User: The target is a PBP domain-containing protein: MERVRFIIFCLICQLSPLSQAVELIAHPSVPVDTLSATAARNIFTMRTLYWPSGRPIKVFVLSDENALHQQFSKTSLHVFPYKLRRIWDRNIYSGTGEAPITVDSEEEMLKAISSSPGAIGYANKGNDNVRIIKID

The starting nanobody is: EVKLVESGGGLVQPGGSLRLSCAASGFPFGRSAMGWYRQTPGKQRDLVADITPSGFTFYGDSVKGRFTISRDNTKNTVYLQMNSLKPEDTAVYYCAALQQSLNGTAYWGQGTQVTVSS

Here is the predicted structure of the unmutated complex.
Amino acid sequence: MERVRFIIFCLICQLSPLSQAVELIAHPSVPVDTLSATAARNIFTMRTLYWPSGRPIKVFVLSDENALHQQFSKTSLHVFPYKLRRIWDRNIYSGTGEAPITVDSEEEMLKAISSSPGAIGYANKGNDNVRIIKID
Amino acid sequence: EVKLVESGGGLVQPGGSLRLSCAASGFPFGRSAMGWYRQTPGKQRDLVADITPSGFTFYGDSVKGRFTISRDNTKNTVYLQMNSLKPEDTAVYYCAALQQSLNGTAYWGQGTQVTVSS
């Protein structure tokens, strides 16, 4: 009984703290170290379409129901996920803009970002093939 | 006013080396990404290399392993070391200031000619 209580206590300690910010990630060709929350929001709502170099921004997202997407939208962009969906749907149906490219998983996100010049997305943790952008 | 002054271009034989310099003034250099681009007549301007304020670098595929971008924030200067030059590297090379703010614009130097021929 004491070994089981000790194990449970150690597992709780190992899980804490589990709260960490979602990482904003980009293709290494993106010449940006830091973005404001407002600048990131303008990118993901498709208001800002080009990097300062003139290269088109390629925006990748996970599905609306994905927990990482919901966390990123709320905590990094300060926008509810349903508002992002409404903006994107309006762009498509009105023919006045575009929507982000949807990928099926965080693993596919990392692959898409690392292989697409000008790409930006998010992940719980980046890898050596992507650039991490700080959000101020 | 923003000023970008390139130097170090010239004529060089294949396999040779050149070092380009770009002296910058009129903006917060330490907060700006800097880049080198090149253009041949009738073609679009191509990225050669860029470097962020924190020192992260990126290179175009055709120059990776031969060219090195660096910056000296105390001198407000960005450099391009070009080794193992090929005739395909012949172009006008432009220095660019790429602001971190997406509301900013890119600023360009006047360019310096690099010619690689026997």

All structures, and the effect of every replacement, are inferred from a model's predictions rather than measured. What does D50S/S54D/F58M/L98I do to the nanobody?

Reply: This mutant is far less likely to bind, by the model, so the starting design remains the template. In that design's CDR2, S54 hydrogen-bonds to target D33 and F58 rests against target H27, P28 and S29, while L98 in CDR3 meets target P31, P52 and S53. An aspartate at 54 could repel D33, but the mutant cannot be placed reliably, and no single replacement can be blamed.

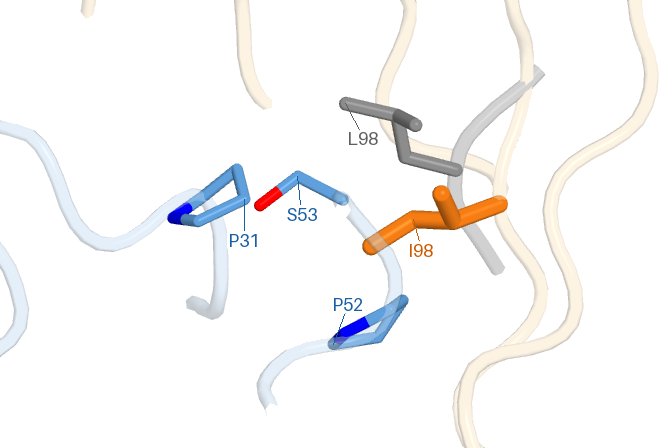
L98I laid onto the template's pose, with the old side chain gray, the new one orange, and target P31, P52 and S53 blue. In every panel, a dashed line is a polar contact in that particular model; the description keeps to bonds found in a majority of the models.

User: What about F58A/Q99P/Q100R/L102M?

Reply: It is predicted to be beneficial and becomes the template. In CDR3, Q100 lay against target V32, whereas R100 forms a salt bridge and a backbone-to-backbone hydrogen bond with target D33. P99 sits more closely against target P52, and M102 keeps the leucine's contacts with target L35, W51 and P52, though not I43 and T48.

A58 gives up most of the phenylalanine's contacts, and the nanobody shifts. Its T52 leaves target P31 and D33, its framework Y37 hydrogen-bonds to the backbone of target S53, and its D50 pairs with target R55. The new charge pairing plausibly helps, but the credit belongs to the whole set.

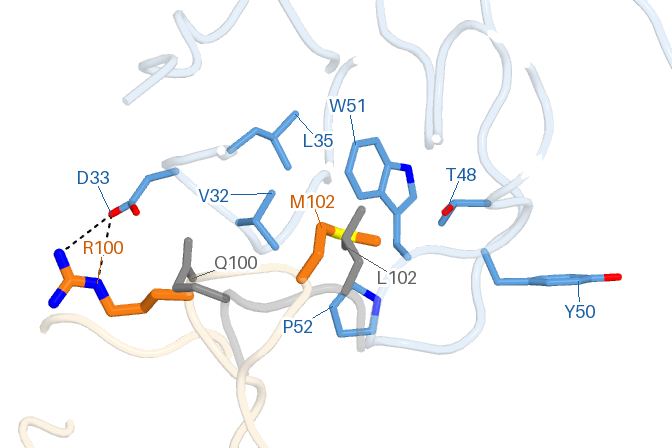
L102M and Q100R near target V32, D33, L35, W51 and P52.

User: How does F56Y fare?

Reply: The prediction is neutral, and the template keeps F56. Either ring at this CDR2 position leans on target P28, and the added hydroxyl finds no new partner.

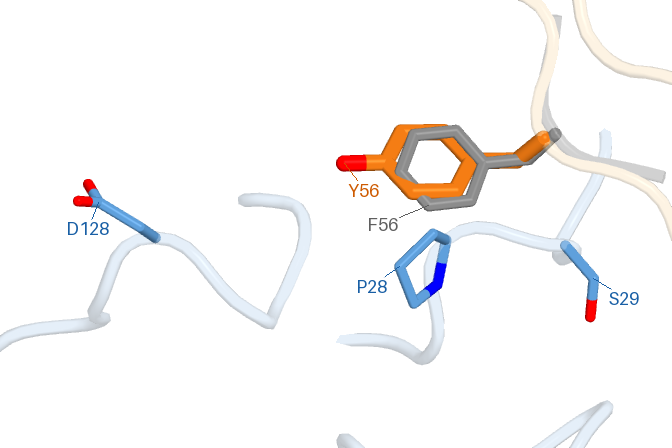
F56Y with target P28, S29 and D128.

User: And S101T?

Reply: By the model, this mutant is more likely to bind, so T101 is carried forward. Serine and threonine both only graze target V32, T34 and P52, so the contacts do not explain the gain. The branched threonine may steady CDR3 between R100 and M102.

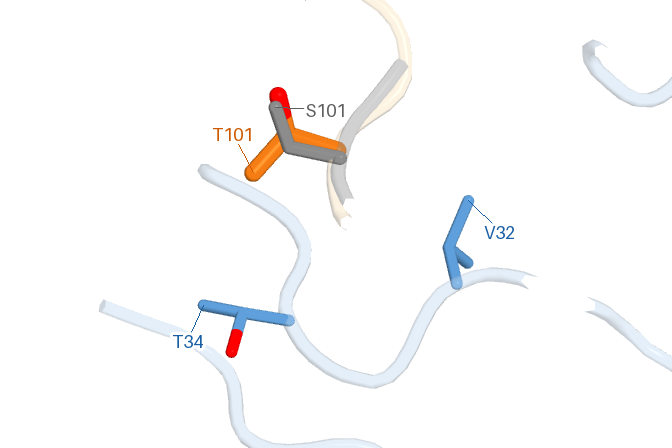
S101T beside target V32 and T34.

User: What happens with S54G/A58S/L98I/M102S?

Reply: The combination is predicted to be strongly deleterious and is dropped. The template's S54 and A58 have little or no contact, and its L98 touches target S53, but its M102 lies among target L35, A39, W51 and P52. A small, polar serine would leave that hydrophobic patch uncovered. This is a likely cause, though the mutant has no dependable bound structure to check.

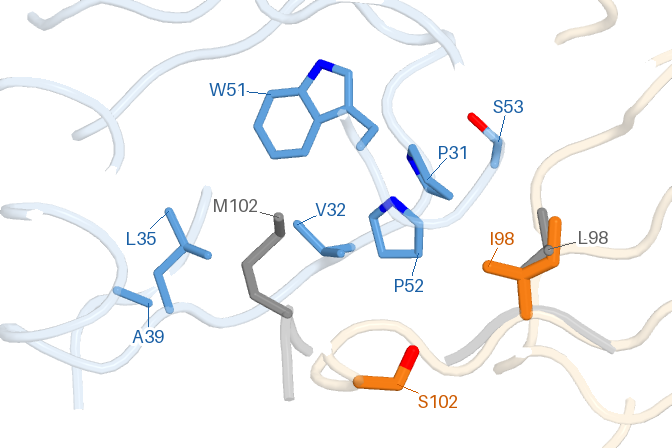
M102S and L98I laid onto the template's pose, with target L35, A39, W51, P52 and S53.

User: What does M102I do alone?

Reply: It makes binding less likely, by the model, and M102 stays. Isoleucine still reaches target L35, W51 and P52, but trades A39 for T48. Both side chains are hydrophobic, so shape seems to matter: the flexible, unbranched methionine may settle into this patch better than a residue branched next to its backbone.

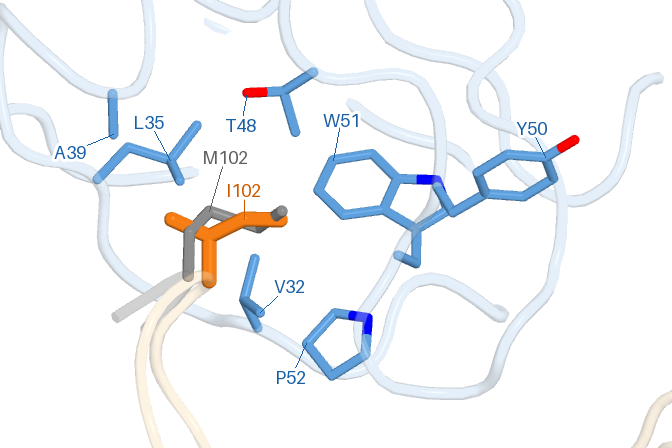
M102I among target L35, A39, T48, W51 and P52.

User: How about R100E/M102E?

Reply: This pair is predicted to be highly deleterious, leaving the template unchanged. The model finds no convincing way to dock it. A glutamate at binder position 100 would face target D33 with a like charge where there was a salt bridge, and one at 102 would push a charge against nonpolar target L35 and W51. Either could account for the loss.

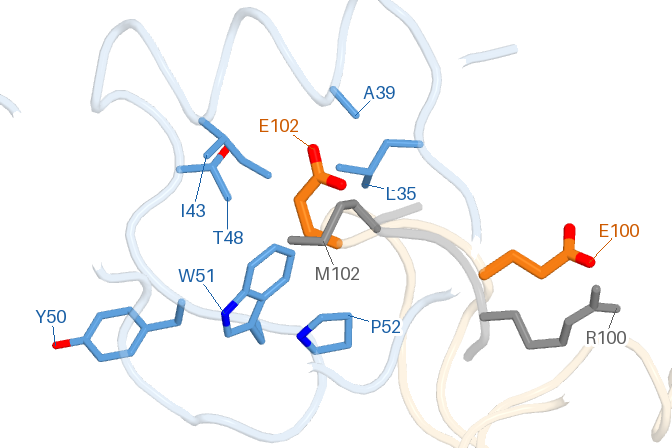
M102E and R100E, with target L35, A39, I43, W51 and P52.

User: What is the result of L98I/N103D?

Reply: The mutant is more likely to bind, by the model, and becomes the template. Binder L98 rested only on target S53, while I98 also reaches P31 and P52, whose proline rings suit an aliphatic side chain. Binder position 103 has no lasting contact before or after. The contacts point to I98, although the two replacements are not separated. The earlier losses that included L98I may therefore reflect the accompanying replacements.

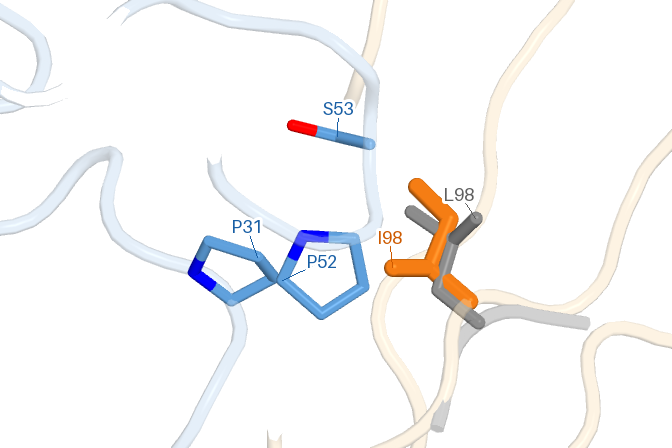
L98I with target P31, P52 and S53.

User: And D50P/A58L/Y59I/I98T?

Reply: Binding becomes much less likely in the model, so none of these is kept. P50 cannot form the salt bridge that D50 makes with target R55, and proline may distort the strand leading into CDR2. T98 would offer less nonpolar surface to target P31 and P52, while binder A58 and Y59 only brushed R55. With the mutant's placement uncertain, these remain inferences.

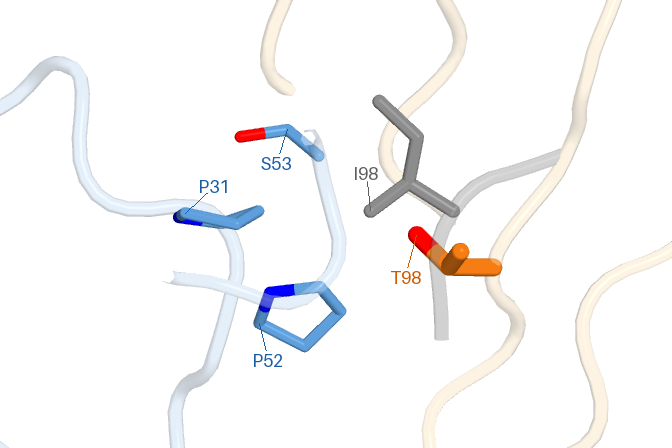
I98T laid onto the template's pose, beside target P31, P52 and S53.

User: What comes of F56G/A58S/I98L/R100K?

Reply: It is predicted to be severely deleterious, and the template stands. Glycine removes the binder ring that now covers target H27, P28 and S29, and L98 restores a residue that previously reached less of the target. K100 keeps the positive charge but may not reproduce arginine's geometry against target D33. No trustworthy complex emerges, so the share of each is unknown.

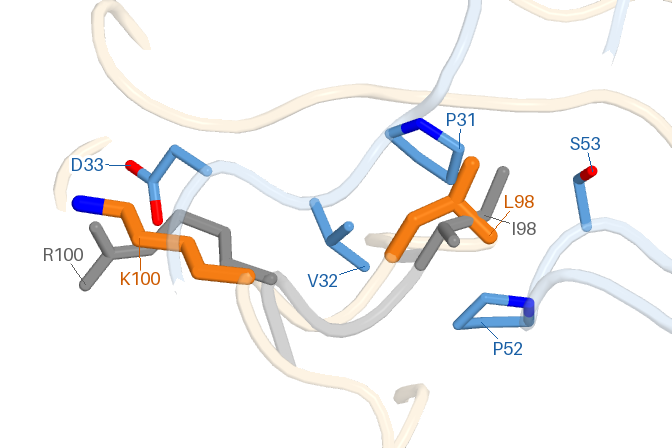
R100K and I98L near target P31, D33, P52 and S53.

User: What about G30S/F56Y?

Reply: This one is predicted to be neutral and is not adopted. Position 30 in CDR1 has no stable contact as glycine or serine, and Y56 covers target H27, P28 and S29 just as F56 does.

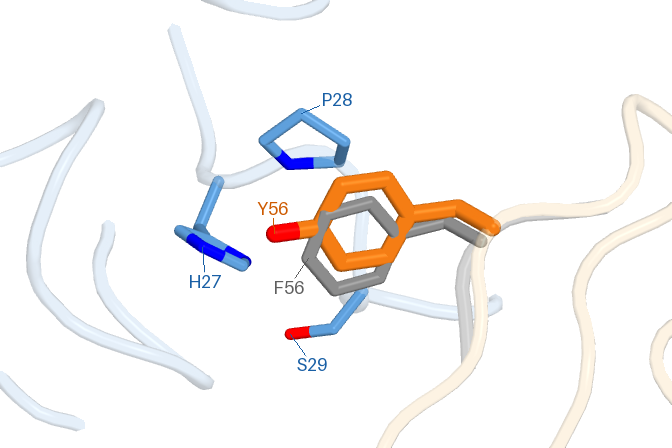
F56Y against target H27, P28 and S29.

User: And F56Y by itself on the current template?

Reply: It is about as likely to bind as the template, by the model, and F56 is retained. The tyrosine keeps target H27 and P28 and loses S29 at no evident cost, which suggests that the shared aromatic ring does the work.

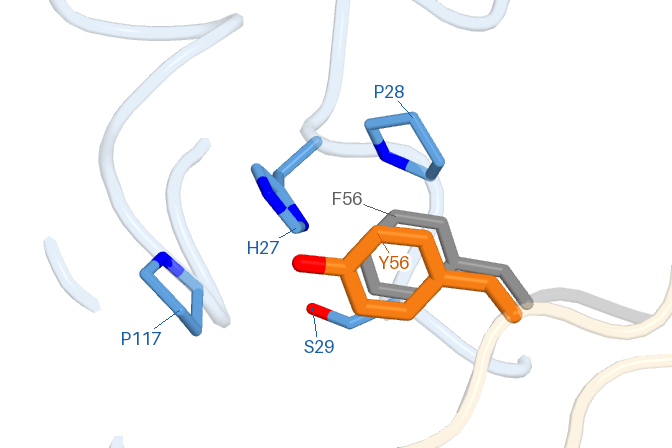
F56Y with target H27, P28, S29 and P117.

User: How does T52Q/R100A/T101L/M102F turn out?

Reply: The model rates it far less likely to bind, and it is set aside. A100 cannot form a salt bridge with target D33, and a rigid F102 may fit poorly where methionine lies among target L35, A39, I43, W51 and P52. The binder also gains bulk at 52, next to target S29, and at the lightly engaged 101. The mutant has no reliable placement to distinguish these effects.

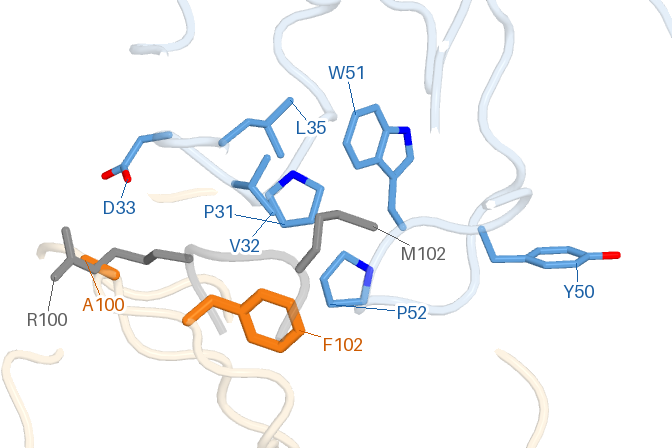
M102F and R100A laid onto the template's pose, with target D33, L35, W51 and P52.

User: What does F56Y/T57A do?

Reply: Its predicted effect is neutral, so the template is unchanged. The binder's ring at 56 still lies along target H27, P28 and S29, and neighboring position 57 makes no persistent contact with either side chain.

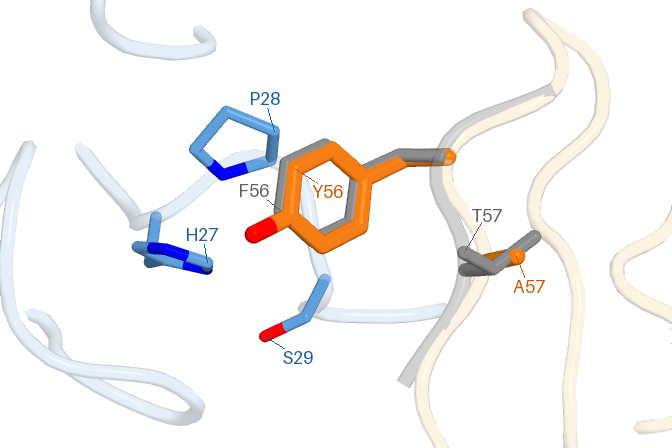
F56Y and T57A near target H27, P28 and S29.

User: And F56Y/T101Y?

Reply: That pair is predicted to be deleterious and is not carried forward. Binder Y56 preserves the ring's contacts, and Y101 skims target V32, T34 and P52 as threonine did. Since F56Y alone is neutral, T101Y is the probable cause, though the contacts do not show why. A bulky ring may suit the shape of CDR3 less well than a compact, branched residue.

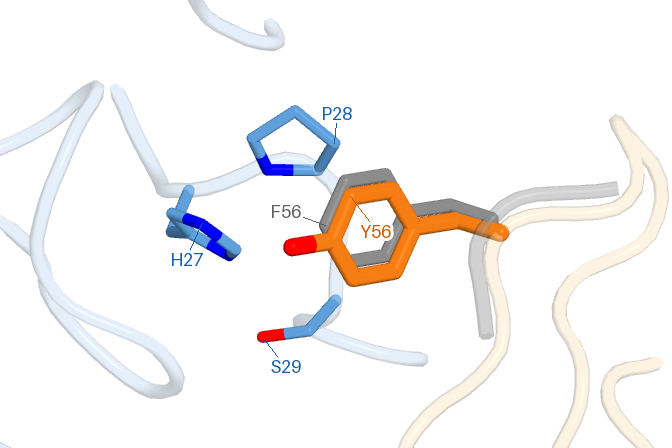
F56Y beside target H27, P28 and S29.

User: What happens with D50T/Y59G/I98R/T101A?

Reply: This mutant is much less likely to bind, by the model, and the template holds. T50 forfeits the charge pairing with target R55, and R98 puts a long, charged side chain where isoleucine fitted against target P31, P52 and S53. G59 and A101 might also loosen their loops. The model cannot settle on a binding arrangement, and any of these could contribute.

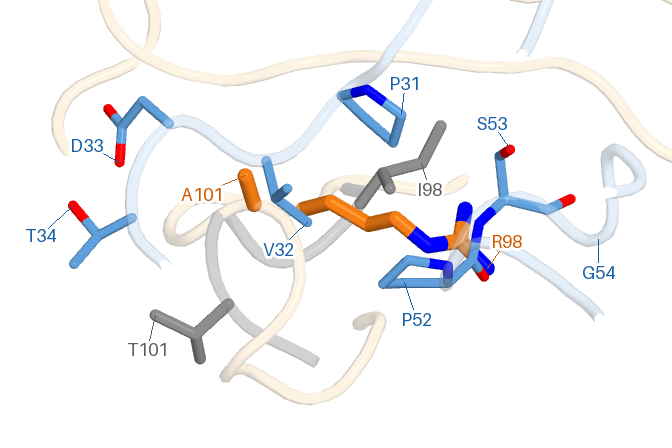
I98R and T101A laid onto the template's pose, with target P31, V32, T34, P52 and S53.

User: Which design is best overall?

Reply: It is the current template, which carries F58A/L98I/Q99P/Q100R/S101T/L102M/N103D. By the model, it is far more likely to bind than the starting nanobody, and its interface is predicted with confidence.

Its sequence is: EVKLVESGGGLVQPGGSLRLSCAASGFPFGRSAMGWYRQTPGKQRDLVADITPSGFTAYGDSVKGRFTISRDNTKNTVYLQMNSLKPEDTAVYYCAAIPRTMDGTAYWGQGTQVTVSS

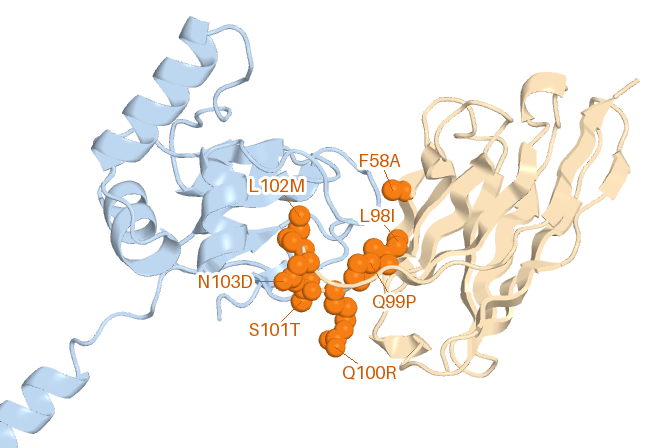
The whole final complex, with the target pale blue, the binder pale orange, and side chains that differ from the start as orange spheres.

User: What does this target want from a binder?

Reply: The predictions favor close nonpolar contact from CDR3, supported by complementary charges. A flexible hydrophobic M102 covers target L35, A39, I43, W51 and P52, an aliphatic I98 meets target P31, P52 and S53, and P99 adds to the cover of P52. The binder's positive R100 pairs with target D33, and its negative D50 with target R55. Framework Y37 hydrogen-bonds to the backbone of target S53. An aromatic residue at binder position 56, either phenylalanine or tyrosine, suits the target loop from H27 to S29, and threonine is preferred at binder position 101 despite its light contact.

The predictions disfavor isoleucine at 102 and, apparently, tyrosine at 101. Mutants that remove either salt bridge, or put polar or charged residues at 98 or 102, fare much worse, although that evidence comes only from combined replacements. The small changes tried at binder positions 30 and 57, which lack stable contacts, appear to make little difference.